User: The target is a late embryogenesis abundant protein from Fibrobacterota.

Target sequence: MKTEIAAICDAATDQGGKLNMLGVFDYIEANLPVVIPRCSIVFRIRYARSEIGKHQLRVTLENPFDDKEIFPPIETSVVFAPFPPAMDSAAVNLILNLNRFRVEKSGKYLLHLRIDEIVVDVTLPLYVRDLLPHEPDPKIS

Starting minibinder: EEQTLEELEEELQELVENGDDDEDEERKREIQAKMKQVAEDNGKKLFVVFFFDNLIVMLIMSVRQ

The predicted pose of the binder on its target:
């Protein structure tokens, strides 16, 4: 099992297995706190015939201060479907749509996907910069 | 009379932000069931919704090969 695509983007859709991604990014520069009305986290996972069946997904987002996760871990089971005999592997698109994602602090955030603990272990960075750093002297930005 | 996923998402967001009684919880479950059905009608089999305070996360998986 291997990851073909992993990205954070403004929007993503799946058209019968075709993955559309709009505005792939890894950097936010804003006046904090900011609420992102909508964004998407996309994973495209390639699996072998031996990997058809039930798998455990875990998604976490770590904050830049080595504190606890910003939101509770997203945990669910998923079923990777059978595919035609002519194919030696298939891919699944996993799209996480986040509505009203609030970002409060600047730093490097780590988005983490695990499938079956260690079978897939992918990390995406998200860099956040505050345009108005907390409580500086008036002449410093 | 088909509501889009976007319309259902908005309604769910309003309930998450403003709802606090048993009727609101039942309505949240109804909306989630409709969202799962709409996703399935569009060829997606695994539709899971998570929410934390005002954040809604929707996992959509394509199972079409």
């Amino acid at each position: 099992m291997k990851t073909e695509i992993a990205a954070i983007c403004d929007a993503a859709t799946d058209q019968g297995g075709k993955l559309n991604m709009l505005g792939v990014f890894d950097y936010i520069e804003a006046n904090l706190p900011v609420v992102i009305p909508r964004c998407s986290i996309v994973f495209r996972i390639r699996y072998a015939r031996s990997e058809i069946g039930k798998h455990q997904l875990r998604v976490t987002l770590e904050n830049p201060f080595d504190d606890k996760e910003i939101f509770p871990p997203i945990e669910t089971s998923v079923v990777f479907a059978p595919f035609p005999p002519a194919m030696d592997s298939a891919a699944v698109n996993l799209i996480l749509n986040l509505n009203r994602f609030r970002v409060e602090k600047s730093g490097k955030y780590l988005l983490h996907l695990r499938i079956d603990e260690i079978v897939v272990d992918v990390t995406l960075p998200l860099y956040v910069r505050d345009l108005l750093p907390h409580e500086p002297d008036p002449k410093i930005s | 009379e088909e509501q889009t996923l976007e319309e259902l998402e908005e309604e769910l967001q309003e309930l998450v932000e403003n709802g606090d009684d048993d009727e609101d919880e039942e309505r949240k479950r109804e909306i989630q069931a409709k969202m799962k059905q709409v996703a399935e009608d569009n060829g997606k089999k695994l539709f899971v919704v998570f929410f934390f305070d005002n954040l809604i996360v929707m996992l959509i998986m394509s199972v079409r090969q």

Advisor: Structures and binding changes alike come from computer predictions, not laboratory measurements.

User: Does the candidate with binder swaps Gln13Val and Leu55Met bind more tightly or more loosely than the start?

Advisor: More tightly, by prediction, so it becomes the baseline. In the binder's first helix, Val13 keeps glutamine's contact with target Arg100 and adds Asn99. In its second strand, flexible Met55 retains target Phe71, Leu98 and Phe101 and also reaches Arg100. Broader packing may explain the gain, though neither swap is isolated.

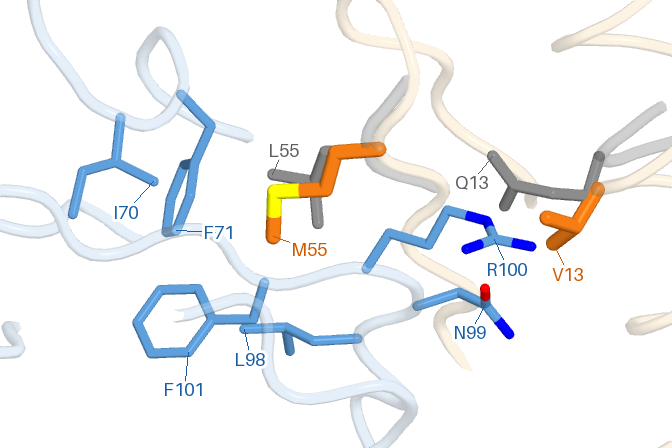
Leu55Met and Gln13Val, old side chains gray and new ones orange, with target Phe71, Leu98, Asn99, Arg100 and Phe101 in blue. Here and below, any dashes link polar atoms that lie close in one sampled model; some don't hold up in repeat predictions, and the text doesn't count them.

User: Assume Glu6Arg and Ile60Arg are introduced. Is binding predicted to drop?

Advisor: No, it's predicted to stay level, and the baseline stands. Binder position 6, previously free, meets target Arg38, bringing like charges together. Binder Arg60 keeps the backbone pairing with target Ile95 and adds a hydrogen bond to Ala12's backbone. These effects may cancel.

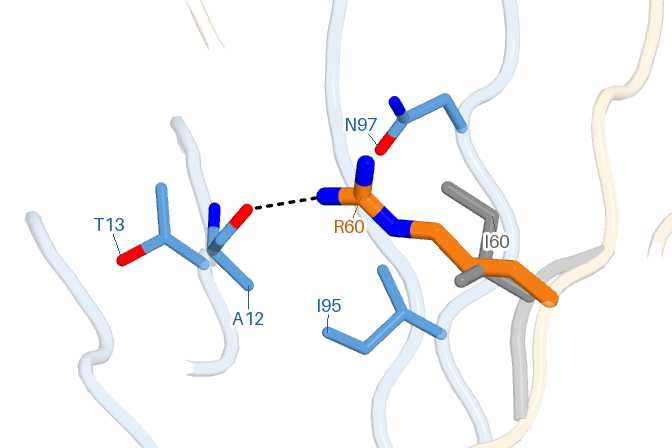
Ile60Arg with target Ala12, Thr13, Ile95 and Asn97.

User: Would Glu9His and Met55Tyr tighten or loosen the grip?

Advisor: Loosen it greatly, in the predictions, so both are dropped. In the baseline, binder Glu9 forms a salt bridge with target Arg38, and binder Met55 sits among hydrophobic residues. This candidate cannot be placed reliably, so its contacts offer no explanation.

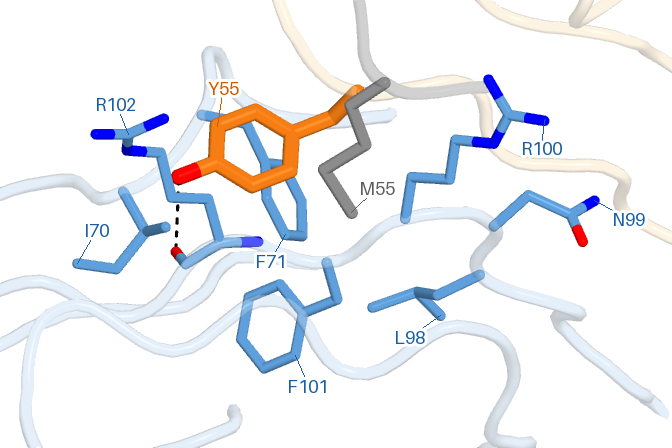
Met55Tyr with target Ile70, Phe71, Leu98 and Phe101.

User: What would you expect from Met61Leu and Ser62His?

Advisor: Expect weaker binding; the baseline stays. On the binder's second strand, Leu61 keeps target Val92 and Leu94 but loses Val78 and Phe80. Binder His62 retains serine's bond to target Asp14 and adds contacts with Gly16 and Gly17. Losing methionine's reach may outweigh those additions.

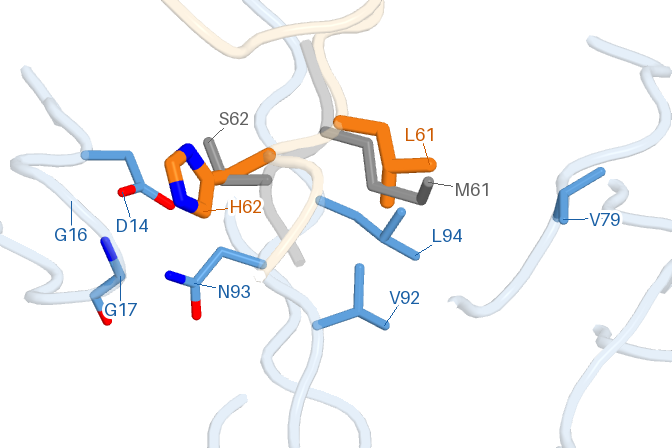
Met61Leu and Ser62His with target Asp14, Gly16, Val92 and Leu94.

User: Rate Glu17Val, Ile56Met and Ser62Gly as positive, negative or null for affinity.

Advisor: Null, as modelled, and none is kept. Binder Val17 loses the salt bridge to target Arg100, and binder Gly62 loses the bond to target Asp14. New packing, including binder Met56 against target Asn99, may compensate.

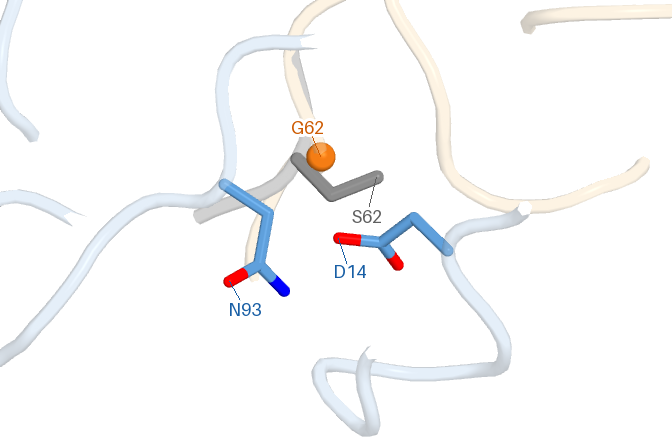
Ser62Gly with target Asp14 and Asn93.

User: With Asp53Phe and Ser62Phe, is binding tighter or looser than the baseline's?

Advisor: Looser, by prediction, so neither stays. The binder's loop loses its salt bridge from Asp53 to target Lys68. Binder Phe62 lies against target Asp14, Asn93 and Ile95 but cannot make serine's side-chain hydrogen bond. Added bulk seems a poor substitute for these polar links.

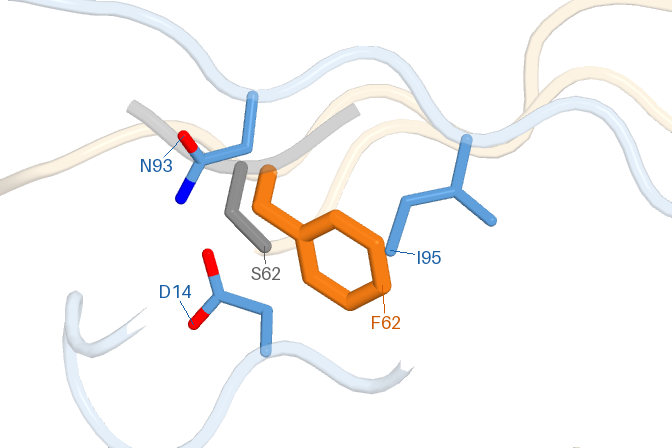
Ser62Phe with target Asp14, Asn93 and Ile95.

User: Suppose Glu9Phe and Lys44Asn go in. Does predicted binding fall?

Advisor: No, it's predicted to hold level, leaving the baseline unchanged. Binder Phe9 gives up target Arg38 and rests on Asn97 and Asn99, while binder Asn44 loses lysine's bonds to target Asp14. Binder Glu10 takes over the Arg38 salt bridge, perhaps cushioning the loss.

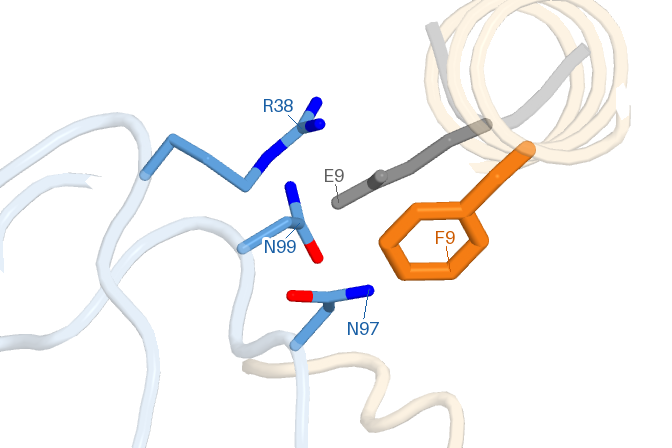
Glu9Phe with target Arg38, Asn97 and Asn99.

User: Would Val48Ile and Arg64Pro tighten or loosen the hold?

Advisor: Tighten it, as computed, making this the baseline. In the binder's first strand, the longer Ile48 reaches target Thr76, where valine had no lasting contact. Binder Pro64, lacking a backbone NH, trades a hydrogen bond with target Ala91 for packing and leaves Gly17. Extra packing or a stiffer tail could be responsible.

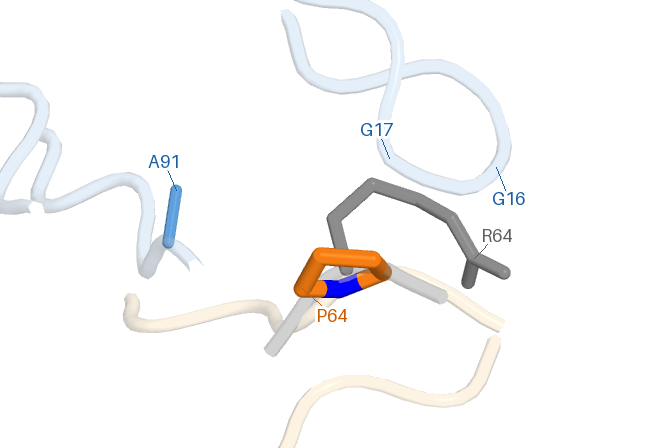
Arg64Pro with target Gly16, Gly17 and Ala91.

User: What should I expect from Glu17Gln and Ile56Leu?

Advisor: Expect weaker binding, so both are discarded. Binder Gln17 still touches target Arg100 but lacks the charge for a salt bridge. Binder Leu56 keeps its backbone bond to target Asn99. The bridge from binder Lys44 to target Asp14 also disappears. Each bridge proved dispensable earlier, so the cause is uncertain.

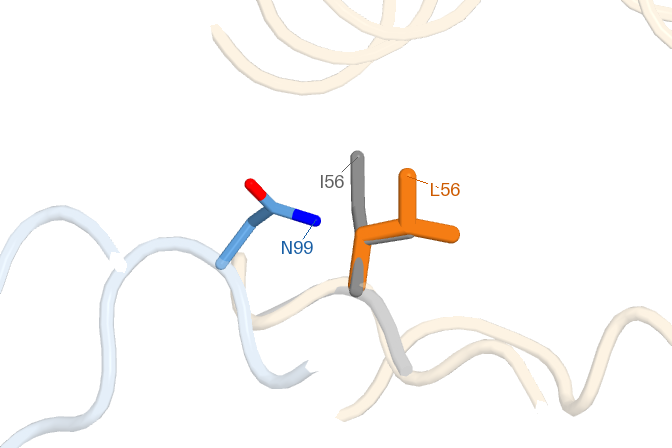
Ile56Leu with target Asn99.

User: Are Glu17Ala, Ile56Val and Met61Ile together positive, negative or null?

Advisor: Negative for predicted affinity; the baseline holds. Binder Ala17 loses target Arg100, and binder Ile61 keeps target Val78 and Leu94 but misses Val92. Binder Val56 adds a hydrogen bond from its backbone to target Asn99, apparently too little to compensate.

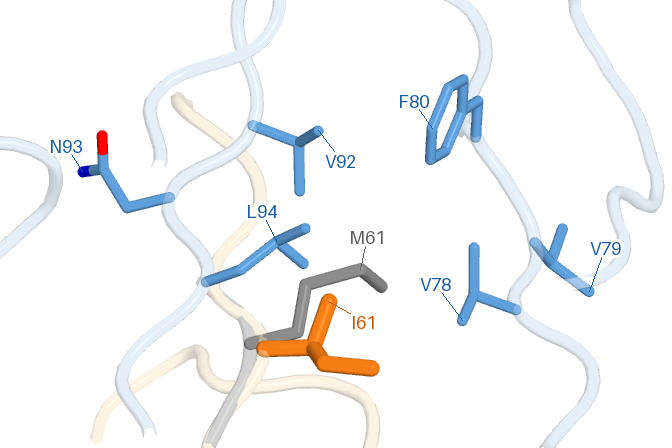
Met61Ile with target Val78, Phe80, Val92 and Leu94.

User: Does the candidate with Ile56Val, Val57Leu and Met58Val bind more tightly or more loosely?

Advisor: More tightly, the predictions say, and all three join the baseline. Binder Leu57 exchanges target Leu96 for Phe71 while keeping Ile74 and Leu98. Binder Val56 again adds its bond to target Asn99, and binder Val58 stays paired with target Asn97, which binder Glu9 now also reaches. Valine suits strands and may leave Glu9 more room.

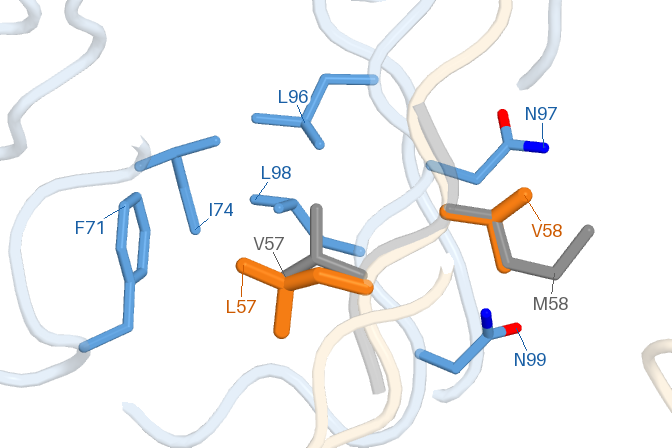
Val57Leu and Met58Val with target Phe71, Ile74, Asn97 and Leu98.

User: Assume Glu9Thr, Ser62Ile and Gln65His. Is binding predicted to drop?

Advisor: Yes, it's predicted to drop sharply, so none stays. The short binder Thr9 loses target Arg38 and Asn97 and only grazes Asn99. Binder Ile62 loses the hydrogen bond to target Asp14, and binder His65 leaves target Gly16. Removing polar anchors at both ends of the paired strands is a plausible cause.

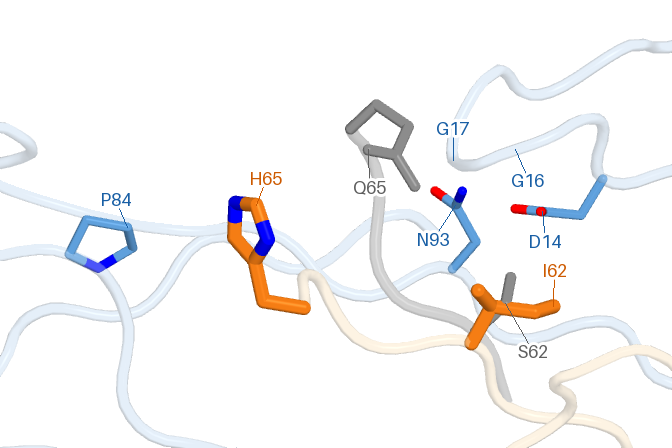
Ser62Ile and Gln65His with target Asp14, Gly16 and Asn93.

User: Would Asp53Glu and Val58Phe tighten or loosen the grip?

Advisor: Loosen it greatly, as modelled; the baseline remains. Despite keeping its charge, binder Glu53 loses target Lys68. Binder Phe58 adds packing on target Asn97 and Asn99, while binder Glu9 stops resting against Asn97. The ring may crowd this polar patch.

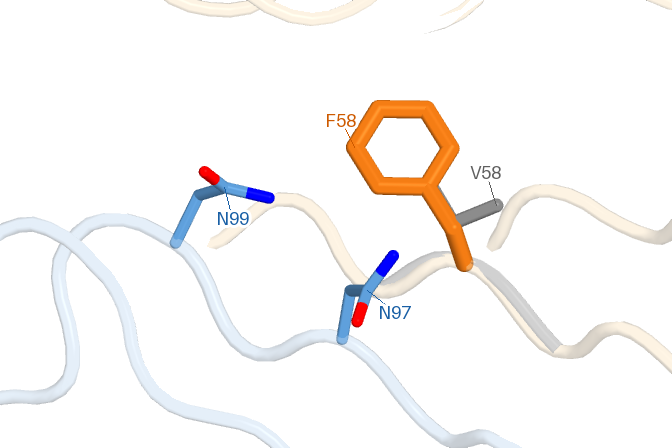
Val58Phe with target Asn97 and Asn99.

User: What would you expect with Lys44Leu and Phe47Val?

Advisor: Expect stronger binding, and both enter the baseline. Binder Leu44 replaces lysine's salt bridge and hydrogen bond to target Asp14 with simple packing. Binder Val47 settles on target Thr76 and Val78, where phenylalanine had no stable contact. The first strand may fit better, and binder Glu10 also gains a salt bridge to target Arg100.

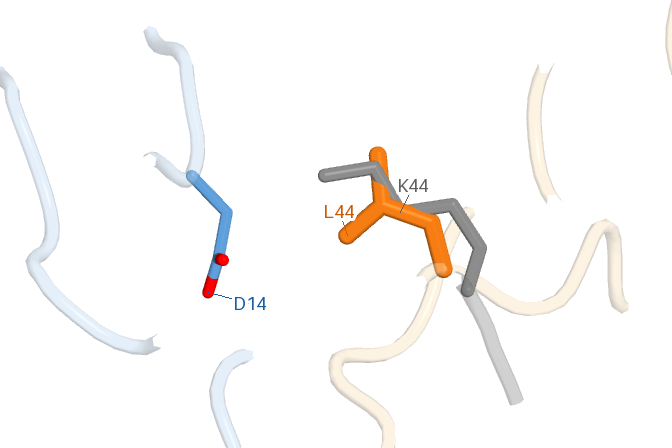
Lys44Leu with target Asp14.

User: Rate Glu30Val and Asn54Gly as positive, negative or null.

Advisor: Negative for computed affinity, so neither is kept. Position 30, in the binder's second helix, has no persistent target contact either way. Binder Gly54 bonds through its backbone to target Arg100, which asparagine only brushed, but binder Glu10 loses its bridge there. The contacts don't clearly explain the decline.

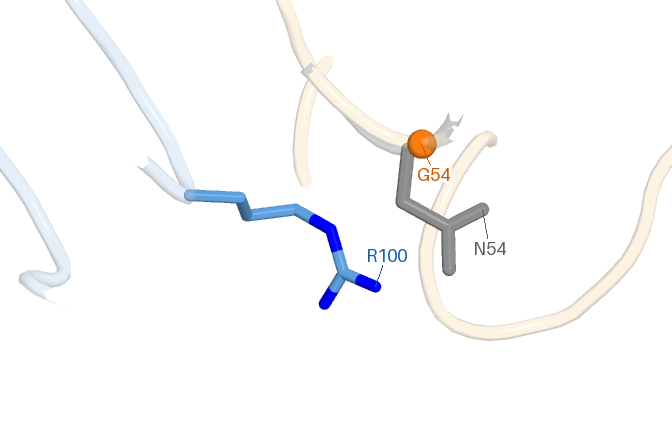
Asn54Gly with target Arg100.

User: Does Asn54Gly with Val63Pro bind more tightly or more loosely?

Advisor: Neither; it's predicted to bind about as well, and the baseline stands. Binder Gly54, like asparagine, skims target Asn99 and Arg100. Binder Pro63 gains target Val92, while binder Met61 loses target Phe80, possibly an even trade.

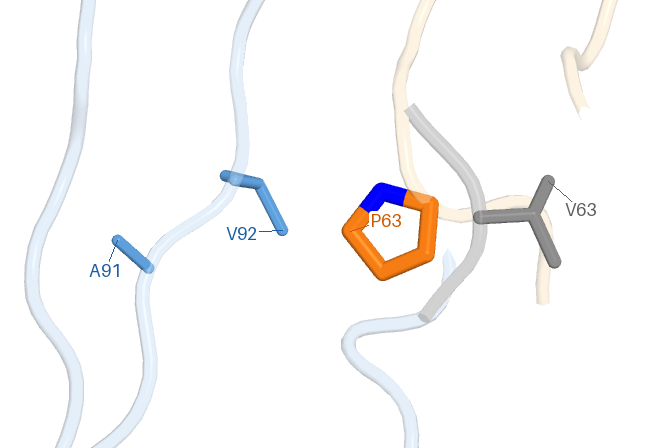
Val63Pro with target Ala91 and Val92.

User: Suppose Leu44Lys and Met61Ile are introduced. Does predicted binding fall?

Advisor: Yes, it's predicted to fall, so both are dropped. Binder Lys44 loses leucine's contact with target Asp14 without recovering the earlier salt bridge. Binder Ile61 keeps target Val78 and Leu94 but loses Phe80 and Val92, again suggesting that methionine's reach matters.

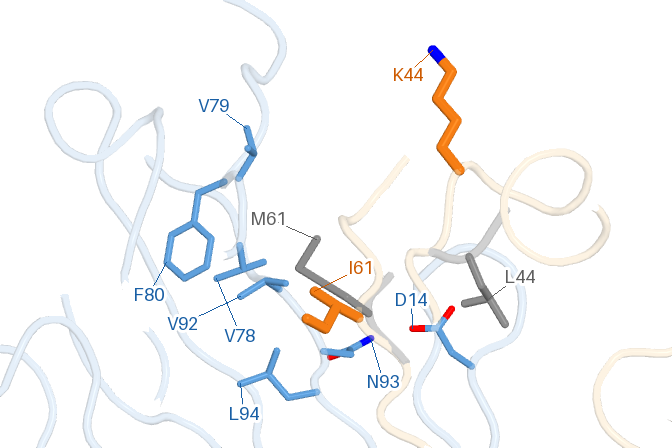
Met61Ile and Leu44Lys with target Asp14, Val78, Phe80, Val92 and Leu94.

User: Which design is best overall, and what does this target want?

Advisor: The current baseline, predicted to bind far better than the start. It carries Gln13Val, Lys44Leu, Phe47Val, Val48Ile, Leu55Met, Ile56Val, Val57Leu, Met58Val and Arg64Pro.

Final sequence: EEQTLEELEEELVELVENGDDDEDEERKREIQAKMKQVAEDNGLKLVIVFFFDNMVLVLIMSVPQ

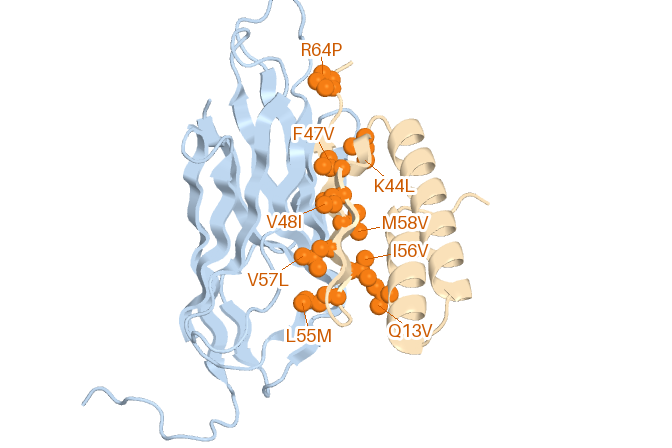
The final complex, target pale blue and binder pale orange, with side chains that differ from the start as orange spheres.

Because swaps come in groups, individual preferences are inferences. The predictions favor a binder strand whose positions 56, 58, 60 and 62 pair with the backbones of target Asn99, Asn97, Ile95 and Asn93, with compact valines at 56 and 58 and a small residue at 62. Alternating with these, hydrophobic Met55, Leu57, Leu59 and Met61 cover the target's nonpolar surface, including Phe71, Phe80, Leu96 and Phe101. Alongside, binder Val47, Ile48, Phe50 and Phe52 pack against the target stretch from Ile70 to Val78. On the binder's helix, they favor Val13 flanked by acidic Glu9, Glu10 and Glu17, facing target Arg38 and Arg100.

They weigh against shorter, branched replacements for binder Met61, bulky residues at 62, an aromatic ring at 58, replacing binder Asp53, and leaving target Arg38 without an acidic partner.